The target is thiamine-phosphate synthase from a Clostridia bacterium.

Target sequence: MKHSLYFIVSSDFMRNKPLSQVVKEAVAGGVDMIQLREKCLPARRVYELAVELKEALKCSASRLLINDRVDIALAVGADGVHLAQDGLPVGTVRRMVGHAMLIGVSTHSLEEVLQAEDEGADYVLFSPIFPTTCKPGAEPKGVKSLEEIYRKVNIPVIPLGGINKNTLPEITRCGVTNAAVMSALLTAEDPKQAAAELKAILTEEDT

Starting nanobody, numbered sequentially along the chain: DVQLQASGGGSVQAGGSLRLSCVASQNVDDFVTTGWYRQVPGSQRERVALIVYSLISYAGSVEGRFTISRDNAKNSIYLQMNNLKPEDSAVYYCRARNSGIYWGQGTQVTVSS

Here is the predicted structure of the unmutated complex.
């Protein structure tokens, strides 16, 4: 309950497994939230994949969020929608989806985090914490920036960017109990075991 | 309609502890968010602690002293308040959200020096 593992997925990084199988294995390992992030597929393909993922999650407590496509999130009955800085405003999306759906926002500075909170976001991703190849040229924010933001806002802050089993302990040492990953699970040979290892690191302070 | 019943307030000396309870009329797993807010007369209600699915956050002024938790078997949300300070004195409200937003009635917490 108190520790969340958030998994961002895209078909762009698929190897020889269907994305739904990777997601099922990761959920069996302890993933709590799944964001479907497709920026280059046509709406029909994103919708079909969202339906497939929702079916894959049917018997689990894990939550499905759709990046950007509010219409697809509504169409499949997703648990939430996730917005980039250049996406629709939080207030506008709230009017579209109502109170039963989560709204999350990607943020890259304290100013952006505070704005998302003011606009009524339910949580934020804060990135990048560590160096990552997913956004070349982006300056890592570091654990000290994360620690400052974590203490200044009243909604959940989920760190993202360069997070894996080797870097996650730096985050948990400053009292942050959540993390988001993408490539650490998408490229893993055994997504279930990789997720379980990350989850164990997140929960170490409970023992 | 969803009903929330808050209890557990009272008077305590600084440094003391109280545990607030909020019983919901339905399974607390059905809420997108649950949490505790507080209000002093003449001020707006302020967030104290939130649960957003599996995510938890605290106001900076209570971090390390207060703990929010859920008991799904009892349809209840709790706020354990330790090391209480006079500035924690307020009316405390539980809140839950699904397709609607629901508030419990307040429970008074008074912390004396």
């Amino acid at each position: 309950m108190k520790h969340s593992l958030y998994f961002i997925v895209s078909s762009d990084f698929m190897r020889n497994k269907p994305l739904s199988q990777v997601v099922k294995e990761a959920v069996a390992g302890g993933v709590d939230m799944i964001q479907l992030r497709e920026k280059c597929l046509p709406a029909r393909r994103v919708y079909e994949l969202a339906v497939e993922l929702k079916e894959a999650l049917k018997c689990s407590a894990s939550r499905l969020l759709i990046n950007d496509r509010v219409d697809i999130a509504l169409a499949v009955g997703a648990d939430g929608v996730h917005l980039a800085q250049d996406g629709l405003p939080v207030g506008t999306v709230r009017r579209m989806v109502g109170h039963a759906m989560l709204i999350g926002v990607s943020t890259h500075s304290l100013e952006e985090v505070l704005q998302a909170e003011d606009e009524g976001a339910d949580y934020v991703l804060f990135s990048p914490i560590f160096p990552t190849t997913c956004k070349p040229g982006a300056e890592p924010k570091g654990v000290k920036s994360l620690e400052e933001i974590y203490r200044k806002v009243n909604i959940p802050v989920i760190p993202l960017g360069g997070i894996n089993k080797n870097t996650l302990p730096e985050i948990t040492r400053c009292g942050v109990t959540n993390a988001a990953v993408m490539s650490a699970l998408l490229t893993a040979e055994d997504p279930k075991q990789a997720a379980a290892e990350l989850k164990a690191i997140l929960t170490e302070e409970d023992t | 309609d969803v009903q929330l019943q808050a209890s557990g307030g009272g008077s305590v000396q600084a440094g003391g502890s109280l545990r607030l309870s909020c019983v919901a009329s339905q399974n607390v797993d059905d809420f997108v968010t649950t949490g505790w807010y507080r209000q002093v007369p003449g001020s707006q209600r302020e967030r104290v602690a939130l649960i957003v699915y599996s995510l938890i956050s605290y106001a900076g002024s209570v971090e390390g002293r207060f703990t929010i938790s859920r008991d799904n078997a009892k349809n209840s949300i709790y706020l354990q308040m330790n090391n209480l300070k006079p500035e924690d004195s307020a009316v405390y409200y539980c809140r839950a959200r699904n397709s609607g937003i629901y508030w419990g009635q307040g429970t008074q917490v008074t912390v004396s020096s």

All structures and outcomes here are computed predictions, with no experiment to confirm them.

The first variant changes Arg97 to Leu in CDR3 of the starting design, which serves as the reference. The arginine forms a salt bridge with target Asp122, rests against target His99 and hydrogen-bonds to its backbone, despite the like charge of target Arg94 nearby. The variant ranks far lower. It cannot be placed on the target with confidence, probably because a leucine side chain offers neither charge nor hydrogen bonds.

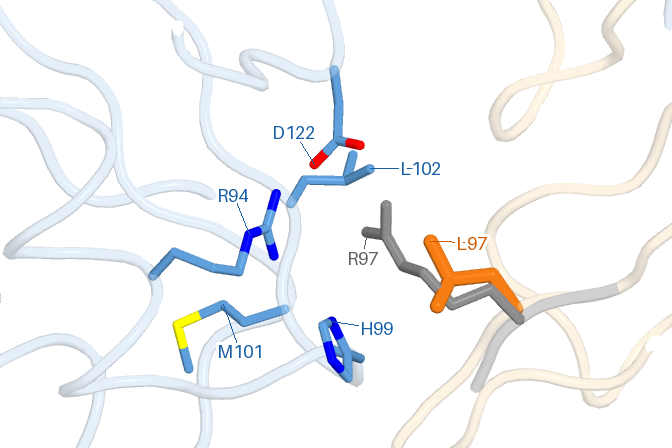
Arg97 to Leu laid onto the reference pose, with the old side chain gray, the new one orange, and target residues including Arg94, His99 and Asp122 blue. Throughout, dashed lines are the polar contacts of just the one model drawn; the text follows the consensus of the predictions, so the two can differ.

Arg97 to Asn puts a neutral amide in place of the same partner of target Asp122 and His99. This is a much poorer predicted binder than the reference, with no reliable pose. Polarity alone seems insufficient, which suggests that the site needs arginine's reach, its positive charge or both.

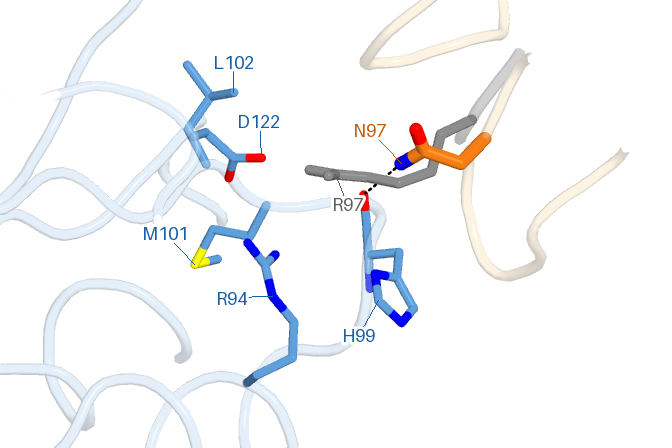
Arg97 to Asn, with target Arg94, His99 and Asp122.

In CDR2, Ala59 to Ser adds a hydroxyl to a residue that only grazes target Asn154. The variant ranks about level with the reference and is not kept. Serine makes the same marginal contact, so the hydroxyl apparently finds little to do.

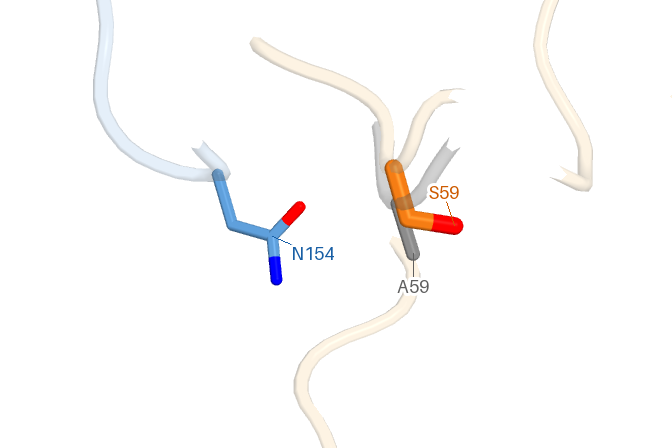
Ala59 to Ser, beside target Asn154.

Tyr53 to Lys replaces a CDR2 ring that lies against target Arg63 and Leu102. By the score, the result is inferior to the reference. Its placement is uncertain, but lysine plausibly loses the ring's flat packing surface while bringing a positive charge toward the target arginine.

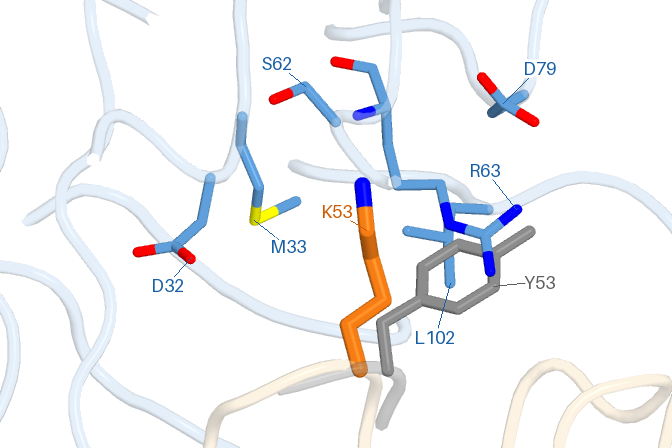
Tyr53 to Lys laid onto the reference pose, with target Arg63, Asp79 and Leu102.

Val32 to Arg alters CDR1, where the valine makes nonpolar contact with target Ala100 and Leu102. The variant ranks far below the reference. No dependable pose emerges, and a long, charged side chain is likely a poor match for this small hydrophobic patch.

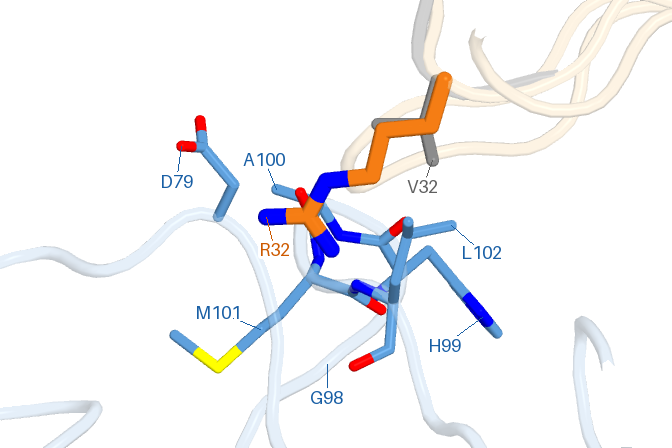
Val32 to Arg overlaid on the reference pose, among target residues including Ala100 and Leu102.

Ser57 to Arg changes a CDR2 residue that hydrogen-bonds to the backbone of target Asn154 and sits against target Ile155 and Pro156. It gives a far poorer predicted binder. The modelled complex is unreliable, possibly because there is no room for arginine so close to the target's main chain.

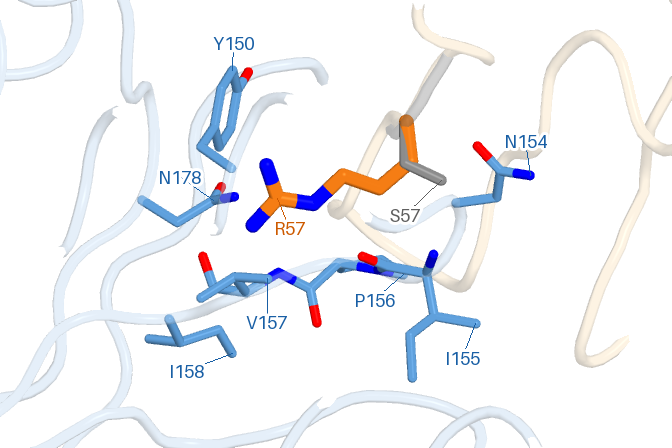
Ser57 to Arg laid onto the reference pose, near target Asn154, Ile155 and Pro156.

In CDR3, Ile101 to His swaps out an aliphatic side chain that leans on target His99. This variant ranks lower than the reference. The new histidine still touches target His99 and adds a hydrogen bond to it, so the contacts do not explain the drop.

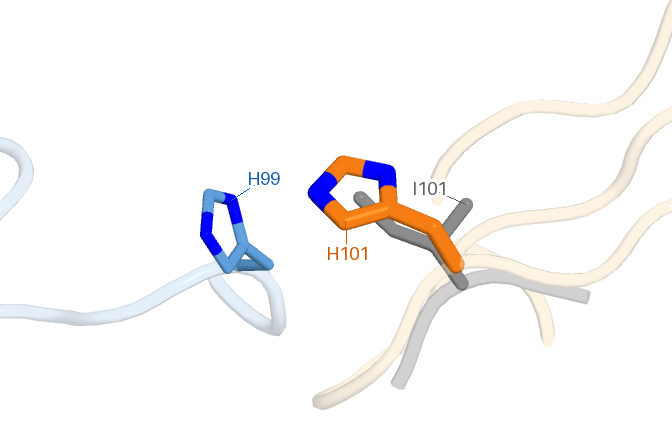
Ile101 to His, beside target His99.

Tyr53 to Ser keeps a hydroxyl but removes the ring that meets target Arg63 and Leu102. The variant is far inferior by the score, and its position on the target is unresolved. With lysine also ranking lower, the likely requirement is a broad packing surface, which serine is too small to supply.

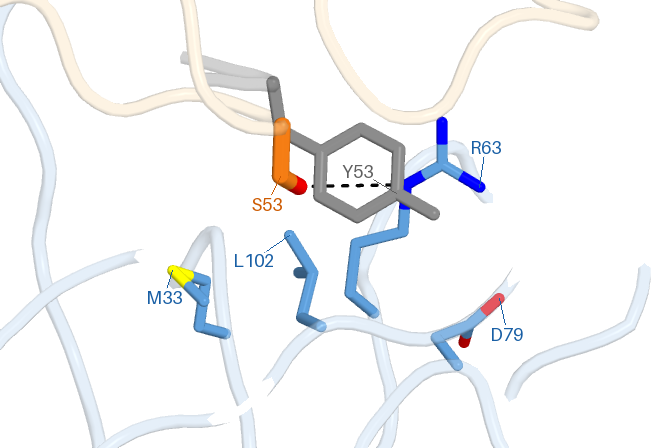
Tyr53 to Ser, with target Met33, Arg63, Asp79 and Leu102.

Leu55 to Phe enlarges a CDR2 side chain seated in a largely hydrophobic pocket formed by target Ser4, Met33, Tyr123, Pro156, Ile158 and Asn178. The result is a much poorer predicted binder. It has no trustworthy pose. Since phenylalanine is also hydrophobic, the size and rigidity of its ring are the probable obstacle.

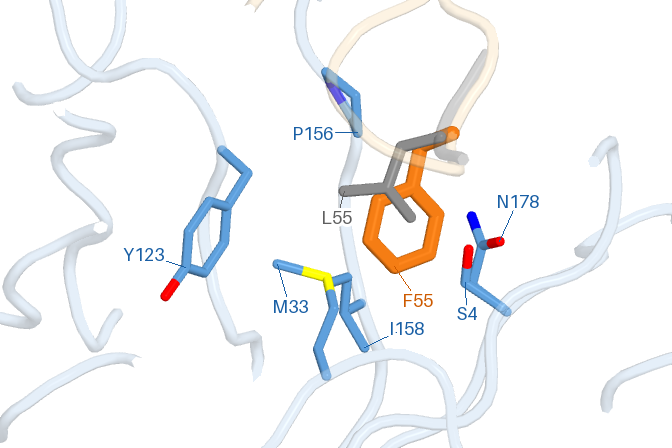
Leu55 to Phe overlaid on the reference pose, with target Met33, Tyr123, Pro156 and Ile158.

Asn98 to Arg changes a CDR3 residue whose backbone hydrogen-bonds to the backbone of target Ala100. The variant ranks lower. That bond survives, leaving no lost contact to account for the result, though an extra positive charge next to the binder's Arg97 may be unfavorable.

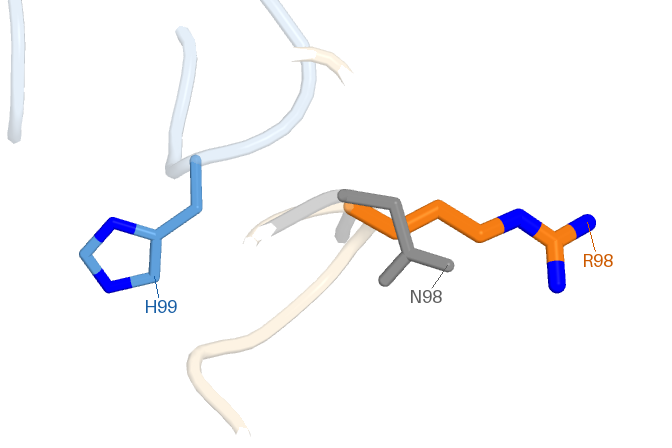
Asn98 to Arg, near target His99.

Next along the binder, Ser99 to Ile puts a branched, nonpolar group where serine just brushes target His99 and Ala100. This is inferior to the reference by the score. Isoleucine remains at the fringe of both residues, while binder Tyr53 gains contact with target Asp79. Neither observation explains the decline, but leaving a hydrophobic group poorly buried could contribute.

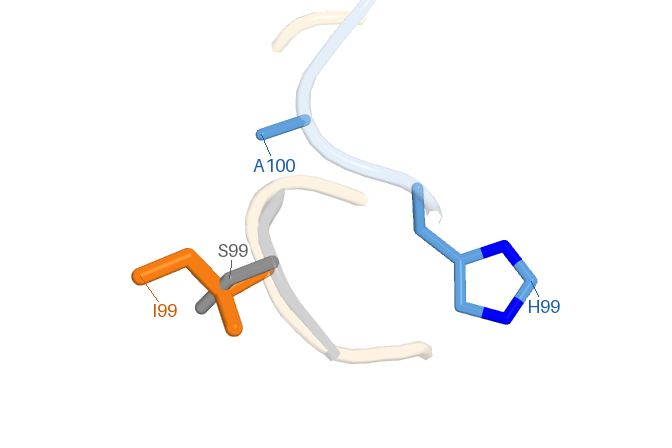
Ser99 to Ile, with target His99 and Ala100.

Ser57 to Ala removes the hydroxyl that bonds to the backbone of target Asn154, alongside target Ile155 and Pro156. The variant is a better predicted binder and becomes the reference. Alanine loses the hydrogen bond but keeps the packing, and binder Arg97 gains a hydrogen bond to the backbone of target Met101. Taken with the arginine result at position 57, this suggests a tight, nonpolar spot where a hydroxyl does not repay the cost of shedding its water.

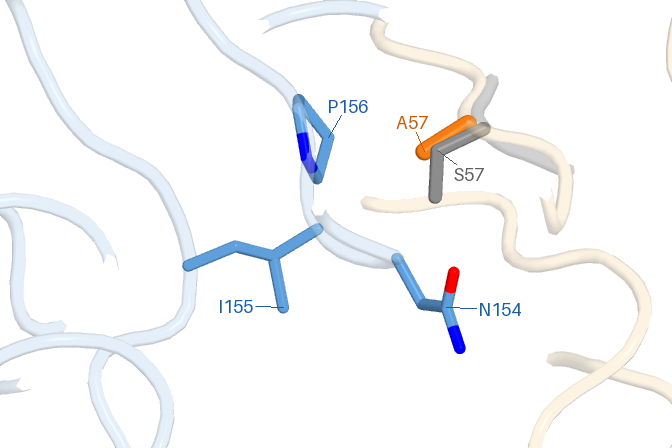
Ser57 to Ala, with target Asn154, Ile155 and Pro156.

With Ala57 in place, Thr33 to Asp introduces a negative charge in CDR1, where threonine scarcely reaches target Asp122. The variant ranks higher, and the reference now carries both changes. The new aspartate lies near the like charge of target Asp122. Elsewhere, binder Leu50 loses contact with target Ile155, and binder Arg97 loses its bond to target Met101. These all look like costs, so the gain has no evident explanation in the contacts.

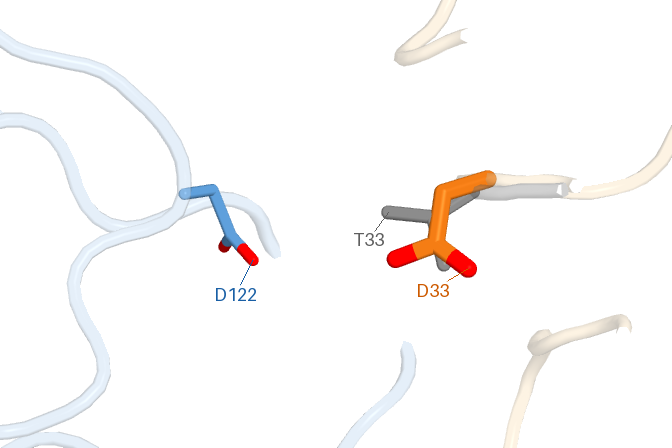
Thr33 to Asp, beside target Asp122.

Val52 to Ile adds a carbon to a CDR2 side chain resting on target Leu102 and Pro156. The score is essentially unchanged, and valine stays. Isoleucine keeps those contacts and also reaches target Asp122, so there seems to be room for it but little reward for nonpolar contact with a charged residue.

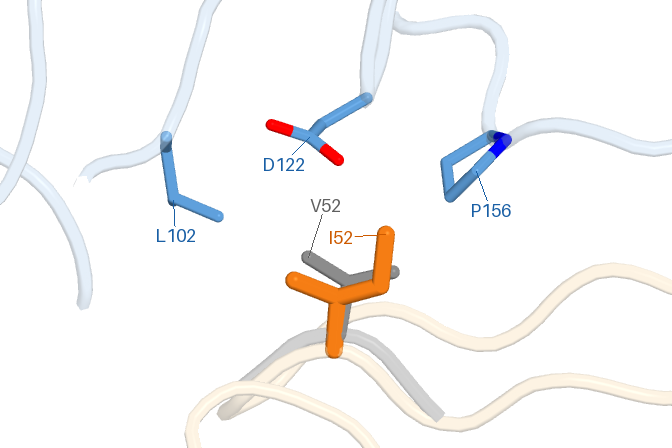
Val52 to Ile, with target Leu102, Asp122 and Pro156.

Ser54 to His replaces a CDR2 serine that, in the current reference, hydrogen-bonds to target Ser4 and touches target Asp32. A poorer predicted binder results. Histidine keeps the Asp32 contact but trades target Ser4 for a hydrogen bond and packing with target Lys2, while binder Val52 comes away from target Leu102. The larger ring may be nudging the loop out of its seat.

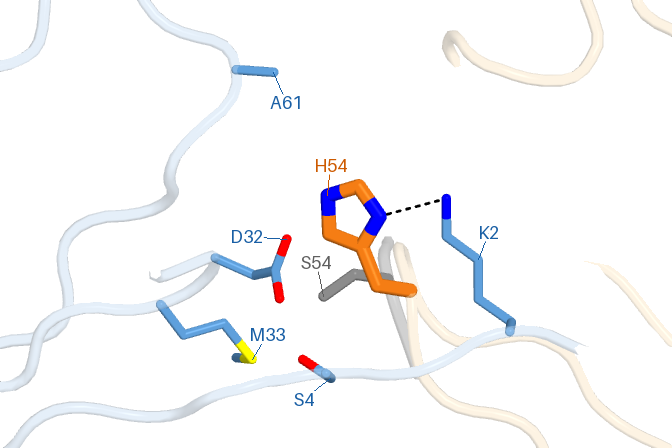
Ser54 to His, with target Lys2, Ser4 and Asp32.

Leu55 to Val shortens the side chain in the pocket lined by target Ser4, Met33, Tyr123, Pro156, Ile158 and Asn178. The variant ranks far lower than the reference. The nanobody adopts a different pose, in which valine has no consistent contact with the target. Valine is probably too short to anchor CDR2 in the pocket.

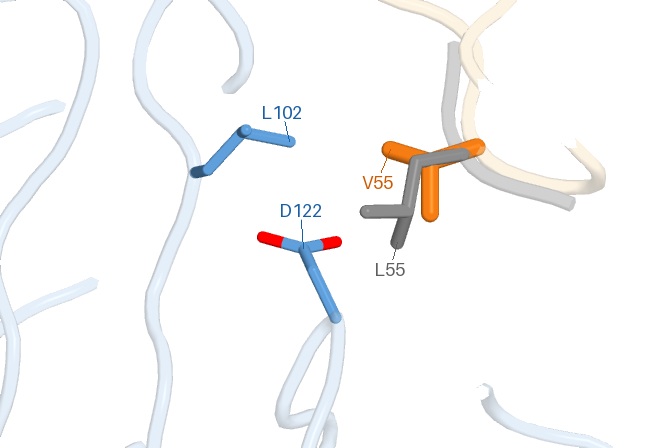
Leu55 to Val, with the reference binder laid onto the variant's pose beside target Leu102 and Asp122.

Leu55 to Ile keeps the size of the residue in that same pocket and moves its branch point nearer the backbone. By the score it is far inferior to the reference. Isoleucine still meets target Ser4, Met33, Pro156 and Ile158, but no longer Tyr123 or Asn178. Together with phenylalanine and valine, it points to a pocket that selects for leucine's shape as well as its hydrophobicity.

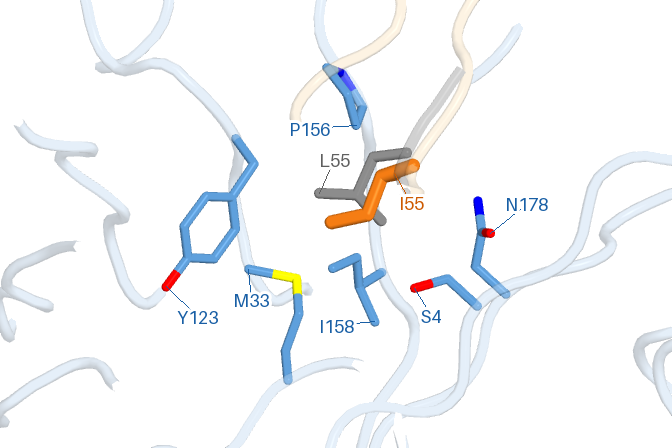
Leu55 to Ile, with target Ser4, Met33, Tyr123, Pro156, Ile158 and Asn178.

The best design overall combines Ser57 to Ala with Thr33 to Asp. It ranks far higher than the starting nanobody, and its interface is predicted with confidence.

Final sequence: DVQLQASGGGSVQAGGSLRLSCVASQNVDDFVDTGWYRQVPGSQRERVALIVYSLIAYAGSVEGRFTISRDNAKNSIYLQMNNLKPEDSAVYYCRARNSGIYWGQGTQVTVSS

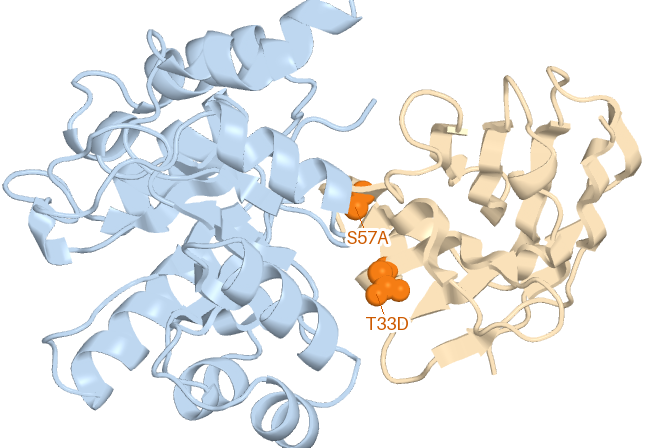
The whole final complex, with the target pale blue, the binder pale orange, and the changed side chains Asp33 and Ala57 as orange spheres.

Against this target, the predictions favor a binder anchored by Leu55 in the pocket around target Met33, Tyr123 and Ile158, and by Arg97 reaching target Asp122 and the backbone of target His99. Around target Leu102 they favor compact nonpolar side chains at binder positions 32 and 52, with valine or isoleucine serving about equally at 52, and the aromatic ring of Tyr53. Small residues suit the close approaches of CDR2: alanine at 57 against target Ile155 and Pro156, and serine at 54 bonding to target Ser4. Aspartate is preferred to threonine at binder position 33, though the reason is unclear and it is tested only alongside Ala57.

The predictions disfavor reshaping the binder's Leu55, even to its isomer, and replacing Arg97 with a shorter, neutral residue. They also weigh against bulk at binder positions 54 and 57, long cationic side chains at 32, 53 and 98, isoleucine at 99 and histidine at 101. Hydrogen bonds alone are a poor guide here, since a variant that gains one at position 101 ranks lower, while one that gives one up at position 57 and keeps its close nonpolar fit ranks higher.